Client: The target is a protein adenylyltransferase from Methanomicrobiales: MAGTYKSIREEILEKLDANLPYIQQHFGIESIGIFGSVSRGEDTADSDIDVLISFSAGQATLSNLVNLGDYLEELFGRKVDLVTERALSSYIRQDVMSEVIRV

The starting nanobody is: QVQLQESGGGLVQAGGSLRLSCAAAGRTESIKAMGWFRQAPGKEREFVGTMRWGSGRTYYADSVKGRFIISRDNAKNTVYLQMNSLKPEDTAVYYCAAKVLLPTDDEDKDYWGQGTQVTVSS

Modelled complex:
Amino acid sequence: MAGTYKSIREEILEKLDANLPYIQQHFGIESIGIFGSVSRGEDTADSDIDVLISFSAGQATLSNLVNLGDYLEELFGRKVDLVTERALSSYIRQDVMSEVIRV
Amino acid sequence: QVQLQESGGGLVQAGGSLRLSCAAAGRTESIKAMGWFRQAPGKEREFVGTMRWGSGRTYYADSVKGRFIISRDNAKNTVYLQMNSLKPEDTAVYYCAAKVLLPTDDEDKDYWGQGTQVTVSS
Repeated sequence: MAGTYKSIREEILEKLDANLPYIQQHFGIESIGIFGSVSRGEDTADSDIDVLISFSAGQATLSNLVNLGDYLEELFGRKVDLVTERALSSYIRQDVMSEVIRV
Repeated sequence: QVQLQESGGGLVQAGGSLRLSCAAAGRTESIKAMGWFRQAPGKEREFVGTMRWGSGRTYYADSVKGRFIISRDNAKNTVYLQMNSLKPEDTAVYYCAAKVLLPTDDEDKDYWGQGTQVTVSS
């Protein structure tokens, strides 16, 4: 699987870290991290970025969810799959929580 | 302002399907996204899925991926939730929501419907 494509993991983590205060303040985010193939460094050029979030109390609104997704896609230049911690199924929760990298 | 009306709820056996509708009225040209949330008795309201109005891009809660499908009628301001392979844990009041950005405001507002009951029997 090694080839000309380089995982975007470090780029994504750097961008999240640099923008964390803005993300938290403007979208009501308590925590944010990545999981899935990007977090493991196993992503390909076609991979979406799996992002795990939690909202601060009272901030889980449709607008905050949609606006954060738009923001992150612009920030990363890649398609983003937002998942809230509350919405994780019990089937995958342990696997996601064991691999998530938060900033 | 925007008014939302859900319909299509009801009683269905596990493994069955239902299709919910949410019709938007009022200042609908300002709608930027629509979505579905649900609330079971004694529990907090939880996200189910959303669709961006322009692009049609969808997001889904993990618990419903592969089973629920959001779609829209391009000729109407209506979003649908096709619910397949229903399980008793899907029992809840389902709420439609709309994200609206009015031309005179720089801040989004969320509008909510009244809710429609979905009950999945075992």

Consultant: Every structure and binding outcome here comes from computation, not experiment.

Client: Numbering sequentially along each chain, the first trial swaps the binder's CDR3 aspartate 110 to phenylalanine. What happens?

Consultant: It ranks worse. Asp110 hydrogen-bonds to the backbone of Leu62 and Ser63 in a target helix, and to that serine's side chain. Phenylalanine cannot make those bonds, which may explain why no reliable pose emerges.

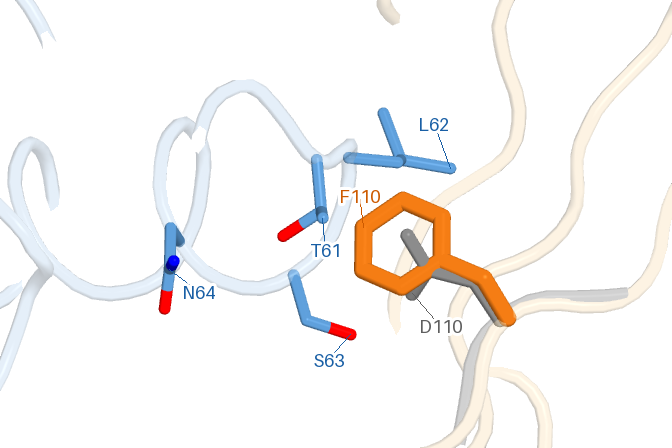
Aspartate 110 to phenylalanine, overlaid on the earlier pose, with the old side chain gray, the new orange, and target Thr61 through Asn64 blue. Only one of the repeated predictions is pictured each time, with dashes for its possible hydrogen bonds; a bond that most other predictions lack is treated as absent in the text.

Client: And aspartate 110 to proline?

Consultant: This is also disfavored by the calculation, with no dependable placement. Proline lacks the carboxylate too, and may additionally constrain the loop.

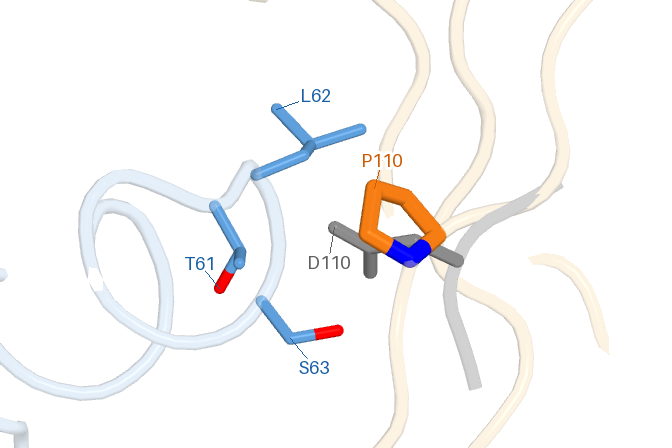
Aspartate 110 to proline, overlaid on the earlier pose beside target Thr61, Leu62 and Ser63.

Client: What about arginine 52 to serine with aspartate 110 to serine?

Consultant: The pair comes out behind in the prediction. Arg52, in CDR2, lies against target Val66 and forms salt bridges with Asp70 and Glu73. Both swaps remove charged contacts, but the new pose is uncertain and neither can be blamed alone.

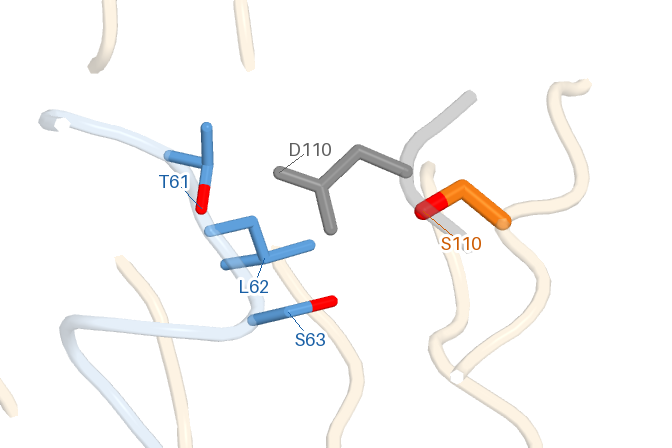
Aspartate 110 to serine, near target Thr61, Leu62 and Ser63.

Client: How does arginine 57 to asparagine fare, in CDR2?

Consultant: It is predicted to be tolerated, ranking about level. Arg57 pairs with target Glu73 but also sits against the like-charged Lys79. Asparagine keeps no steady contact, so losing an attraction and a repulsion may balance out. The starting design remains the running best.

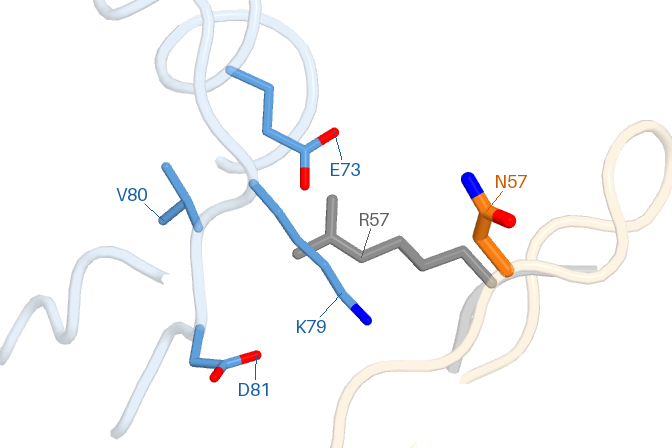
Arginine 57 to asparagine, near target Glu73, Lys79 and Asp81.

Client: And threonine 50 to methionine, also in CDR2?

Consultant: It ranks far better and becomes the running best. Threonine only grazes target Leu62, Leu65 and Val66, whereas methionine settles against Leu62 and Val66. Its longer, nonpolar side chain probably fills space over this hydrophobic patch. The gain comes despite lost hydrogen bonds from binder Tyr59 to target Glu73 and binder Lys99 to target Asn67.

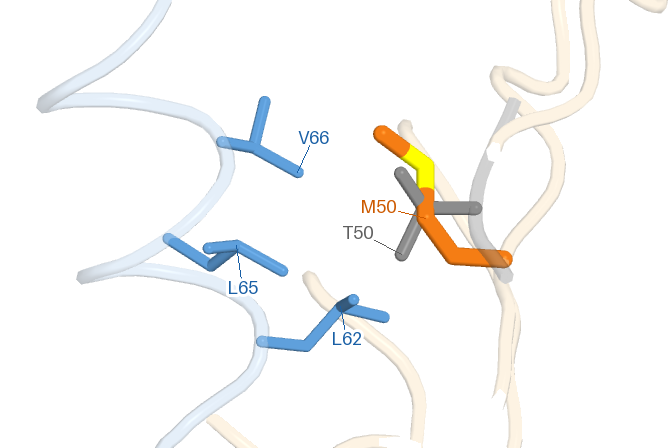
Threonine 50 to methionine, beside target Leu62, Leu65 and Val66.

Client: What of lysine 99 to leucine with aspartate 110 to serine, both in CDR3?

Consultant: That makes a far poorer predicted binder, without a trustworthy pose. Lys99 rests against target Leu62, Ser63 and Val66, while Asp110 supplies hydrogen bonds. Losing those bonds is a plausible cause, but this trial cannot separate the swaps.

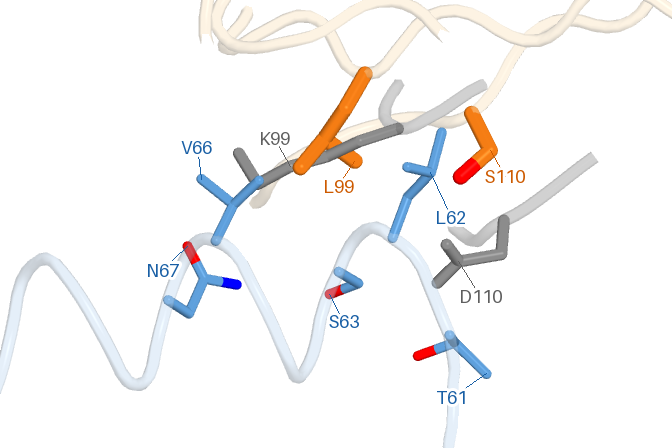
Lysine 99 to leucine and aspartate 110 to serine, near target Leu62, Ser63 and Val66.

Client: And methionine 50 to alanine?

Consultant: It ranks worse. Alanine merely brushes target Leu62 and loses Val66. Binder Lys99 regains its bond to target Asn67, but that apparently cannot replace methionine's packing.

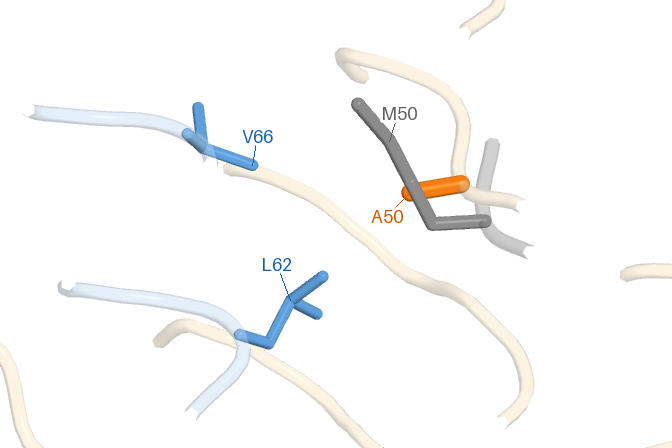
Methionine 50 to alanine, beside target Leu62 and Val66.

Client: What does lysine 99 to glycine do?

Consultant: It is predicted to be damaging. Glycine hardly reaches target Leu62 and Ser63 and loses Val66. Although binder Lys32 gains a hydrogen bond to target Asn67, position 99 seems to need a side chain covering the helix.

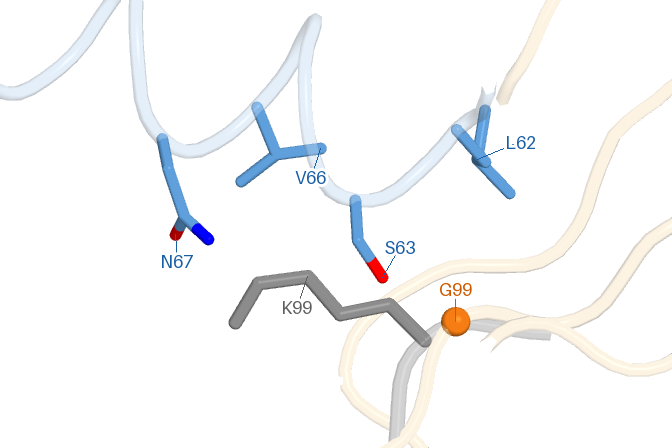
Lysine 99 to glycine, near target Leu62, Ser63, Val66 and Asn67.

Client: And lysine 99 to leucine alone?

Consultant: It comes out ahead in the prediction, joining Met50 in the running best. Leucine keeps the contacts with target Leu62, Ser63 and Val66, probably suiting this largely nonpolar surface because it carries no charge. That points to Ser110 as the liability when these swaps are paired.

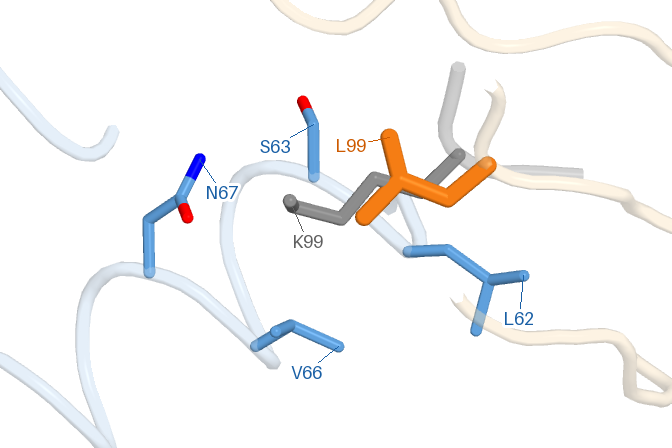
Lysine 99 to leucine, near target Leu62, Ser63, Val66 and Asn67.

Client: How about aspartate 110 to asparagine?

Consultant: It ranks far worse. Asparagine still bonds to the backbone of target Leu62 and Ser63 but loses the bond to the serine's side chain. A charged carboxylate probably accepts this cluster of hydrogen bonds better than a similarly shaped neutral amide.

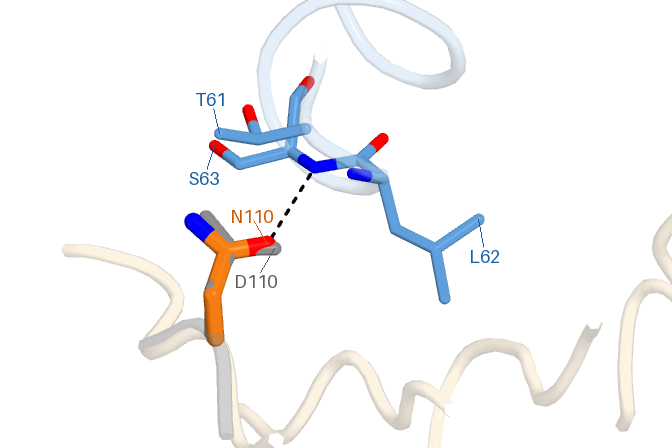
Aspartate 110 to asparagine, beside target Thr61, Leu62 and Ser63.

Client: And alanine 97 to tryptophan, in CDR3?

Consultant: The calculation strongly disfavors it. Both residues touch target Leu62, but the nanobody adopts a different pose, suggesting that the large ring cannot fit where alanine sits.

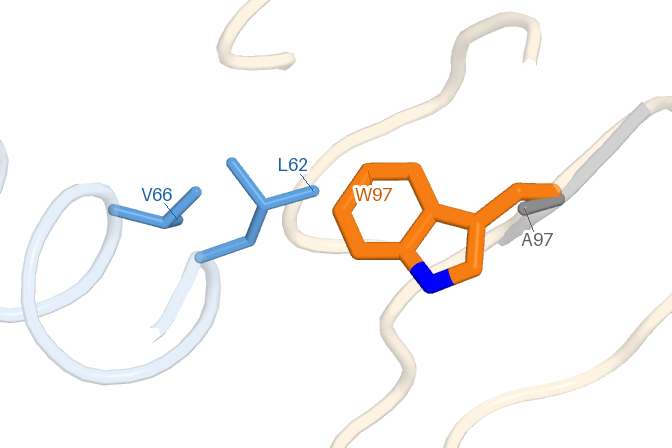
Alanine 97 to tryptophan near target Leu62 and Val66, with the old binder overlaid on the new pose.

Client: What about arginine 52 to proline together with alanine 97 to tryptophan?

Consultant: This comes out far behind in the prediction. Position 52 trades its salt bridge with target Asp70 for contact with Val66, and Trp97 touches target Leu62. The pose shifts, and binder Phe37 loses target Ala60 and Thr61. Tryptophan is a likely culprit given its result alone; proline's share is unclear.

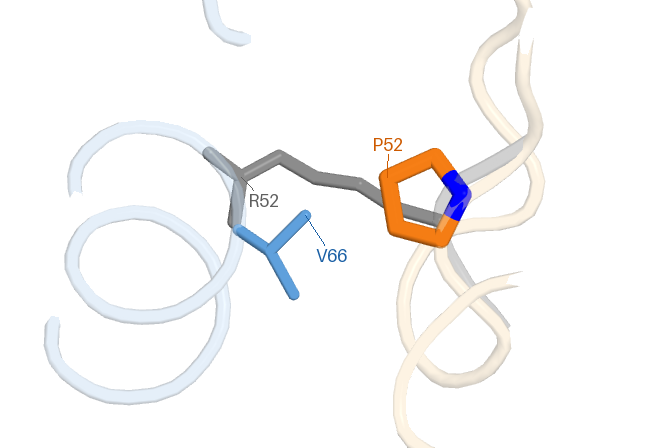
Arginine 52 to proline near target Val66, with the old binder overlaid on the new pose.

Client: And aspartate 110 to tyrosine?

Consultant: It is predicted to be severely damaging, and no convincing pose emerges. Tyrosine's hydroxyl, at the end of a bulky ring, probably cannot reproduce aspartate's compact bonding to target Leu62 and Ser63.

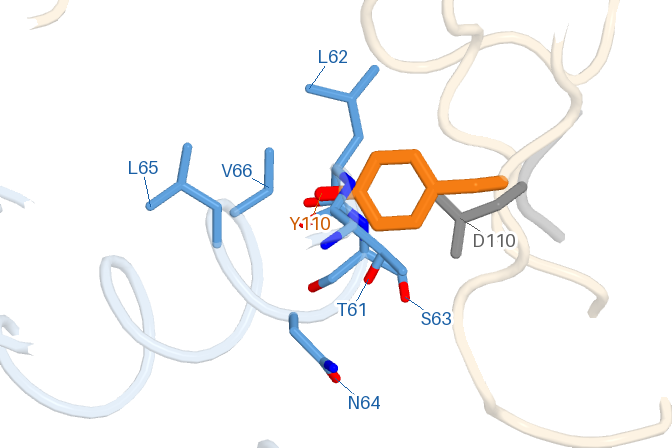
Aspartate 110 to tyrosine, overlaid on the earlier pose beside target Thr61 through Val66.

Client: What happens with alanine 33 to phenylalanine, in CDR1?

Consultant: It ranks far worse. Alanine only skims target Leu62 and Val66, while phenylalanine makes fuller contact with Val66. The contacts do not explain the drop, though crowding is possible.

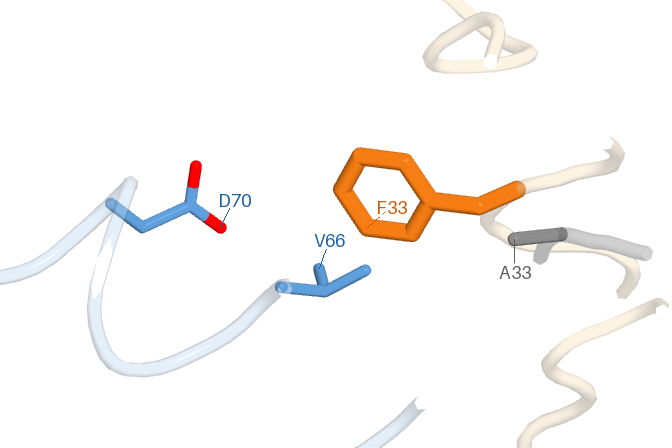
Alanine 33 to phenylalanine, near target Val66 and Asp70.

Client: And arginine 52 to phenylalanine with tyrosine 59 to proline, both in CDR2?

Consultant: The pair gives a better predicted binder and enters the running best. Phe52 gives up the salt bridge with target Asp70 and leans on Val66, plausibly extending the hydrophobic cover. Position 59 has no steady target contact before or after, but proline could affect the backbone's shape, so neither swap earns sole credit.

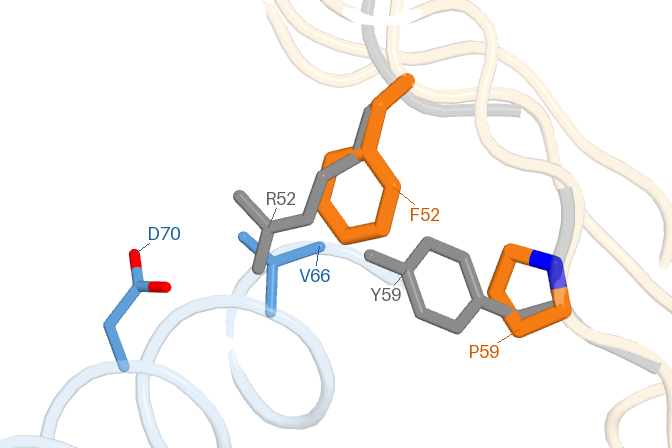
Arginine 52 to phenylalanine and tyrosine 59 to proline, with target Val66 and Asp70.

Client: How does leucine 99 to isoleucine fare?

Consultant: It is a far poorer predicted binder. Leucine covers target Leu62, Ser63 and Val66, whereas the variant cannot be placed reliably. Branching nearer the backbone may fit badly, but there are no dependable contacts to confirm that.

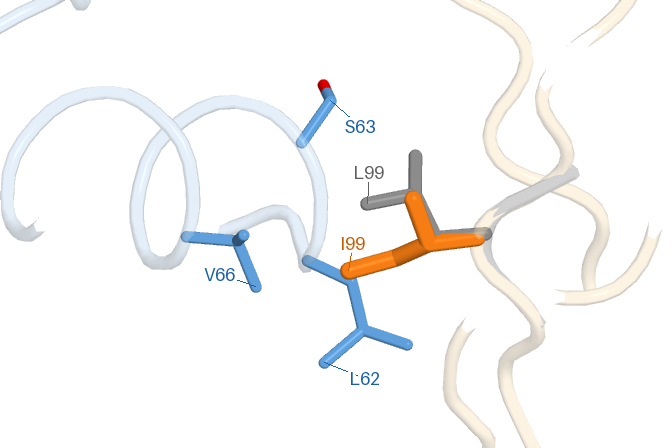
Leucine 99 to isoleucine, overlaid on the earlier pose beside target Leu62, Ser63 and Val66.

Client: Which design is best overall?

Consultant: The one carrying threonine 50 to methionine, arginine 52 to phenylalanine, tyrosine 59 to proline and lysine 99 to leucine. It ranks far better than the start, with a confidently predicted interface: QVQLQESGGGLVQAGGSLRLSCAAAGRTESIKAMGWFRQAPGKEREFVGMMFWGSGRTPYADSVKGRFIISRDNAKNTVYLQMNSLKPEDTAVYYCAALVLLPTDDEDKDYWGQGTQVTVSS

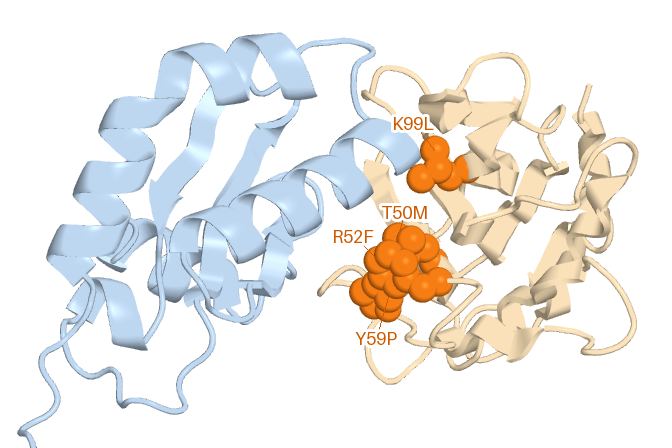
The final complex, with the target pale blue, the binder pale orange and the changed side chains as orange spheres.

Client: So what does this target want from a binder?

Consultant: The predictions favor nonpolar cover over target Leu62 and Val66: a long methionine at binder position 50, leucine at 99, and phenylalanine at 52, supported only alongside Pro59. Next to that patch, they favor Asp110 as a hydrogen-bonding anchor on target Leu62 and Ser63.

The binder's framework completes the modelled interface, though no trial varies it. Phe37, Phe47 and Trp112 contact the target between Ala60 and Leu65, while binder Asp62 and Ser63 hydrogen-bond to target Ser89 and Ala87, respectively.

The predictions argue against replacing the binder's Asp110, putting bulky rings at 33 or 97, shrinking 50 to alanine, or using glycine or isoleucine at 99.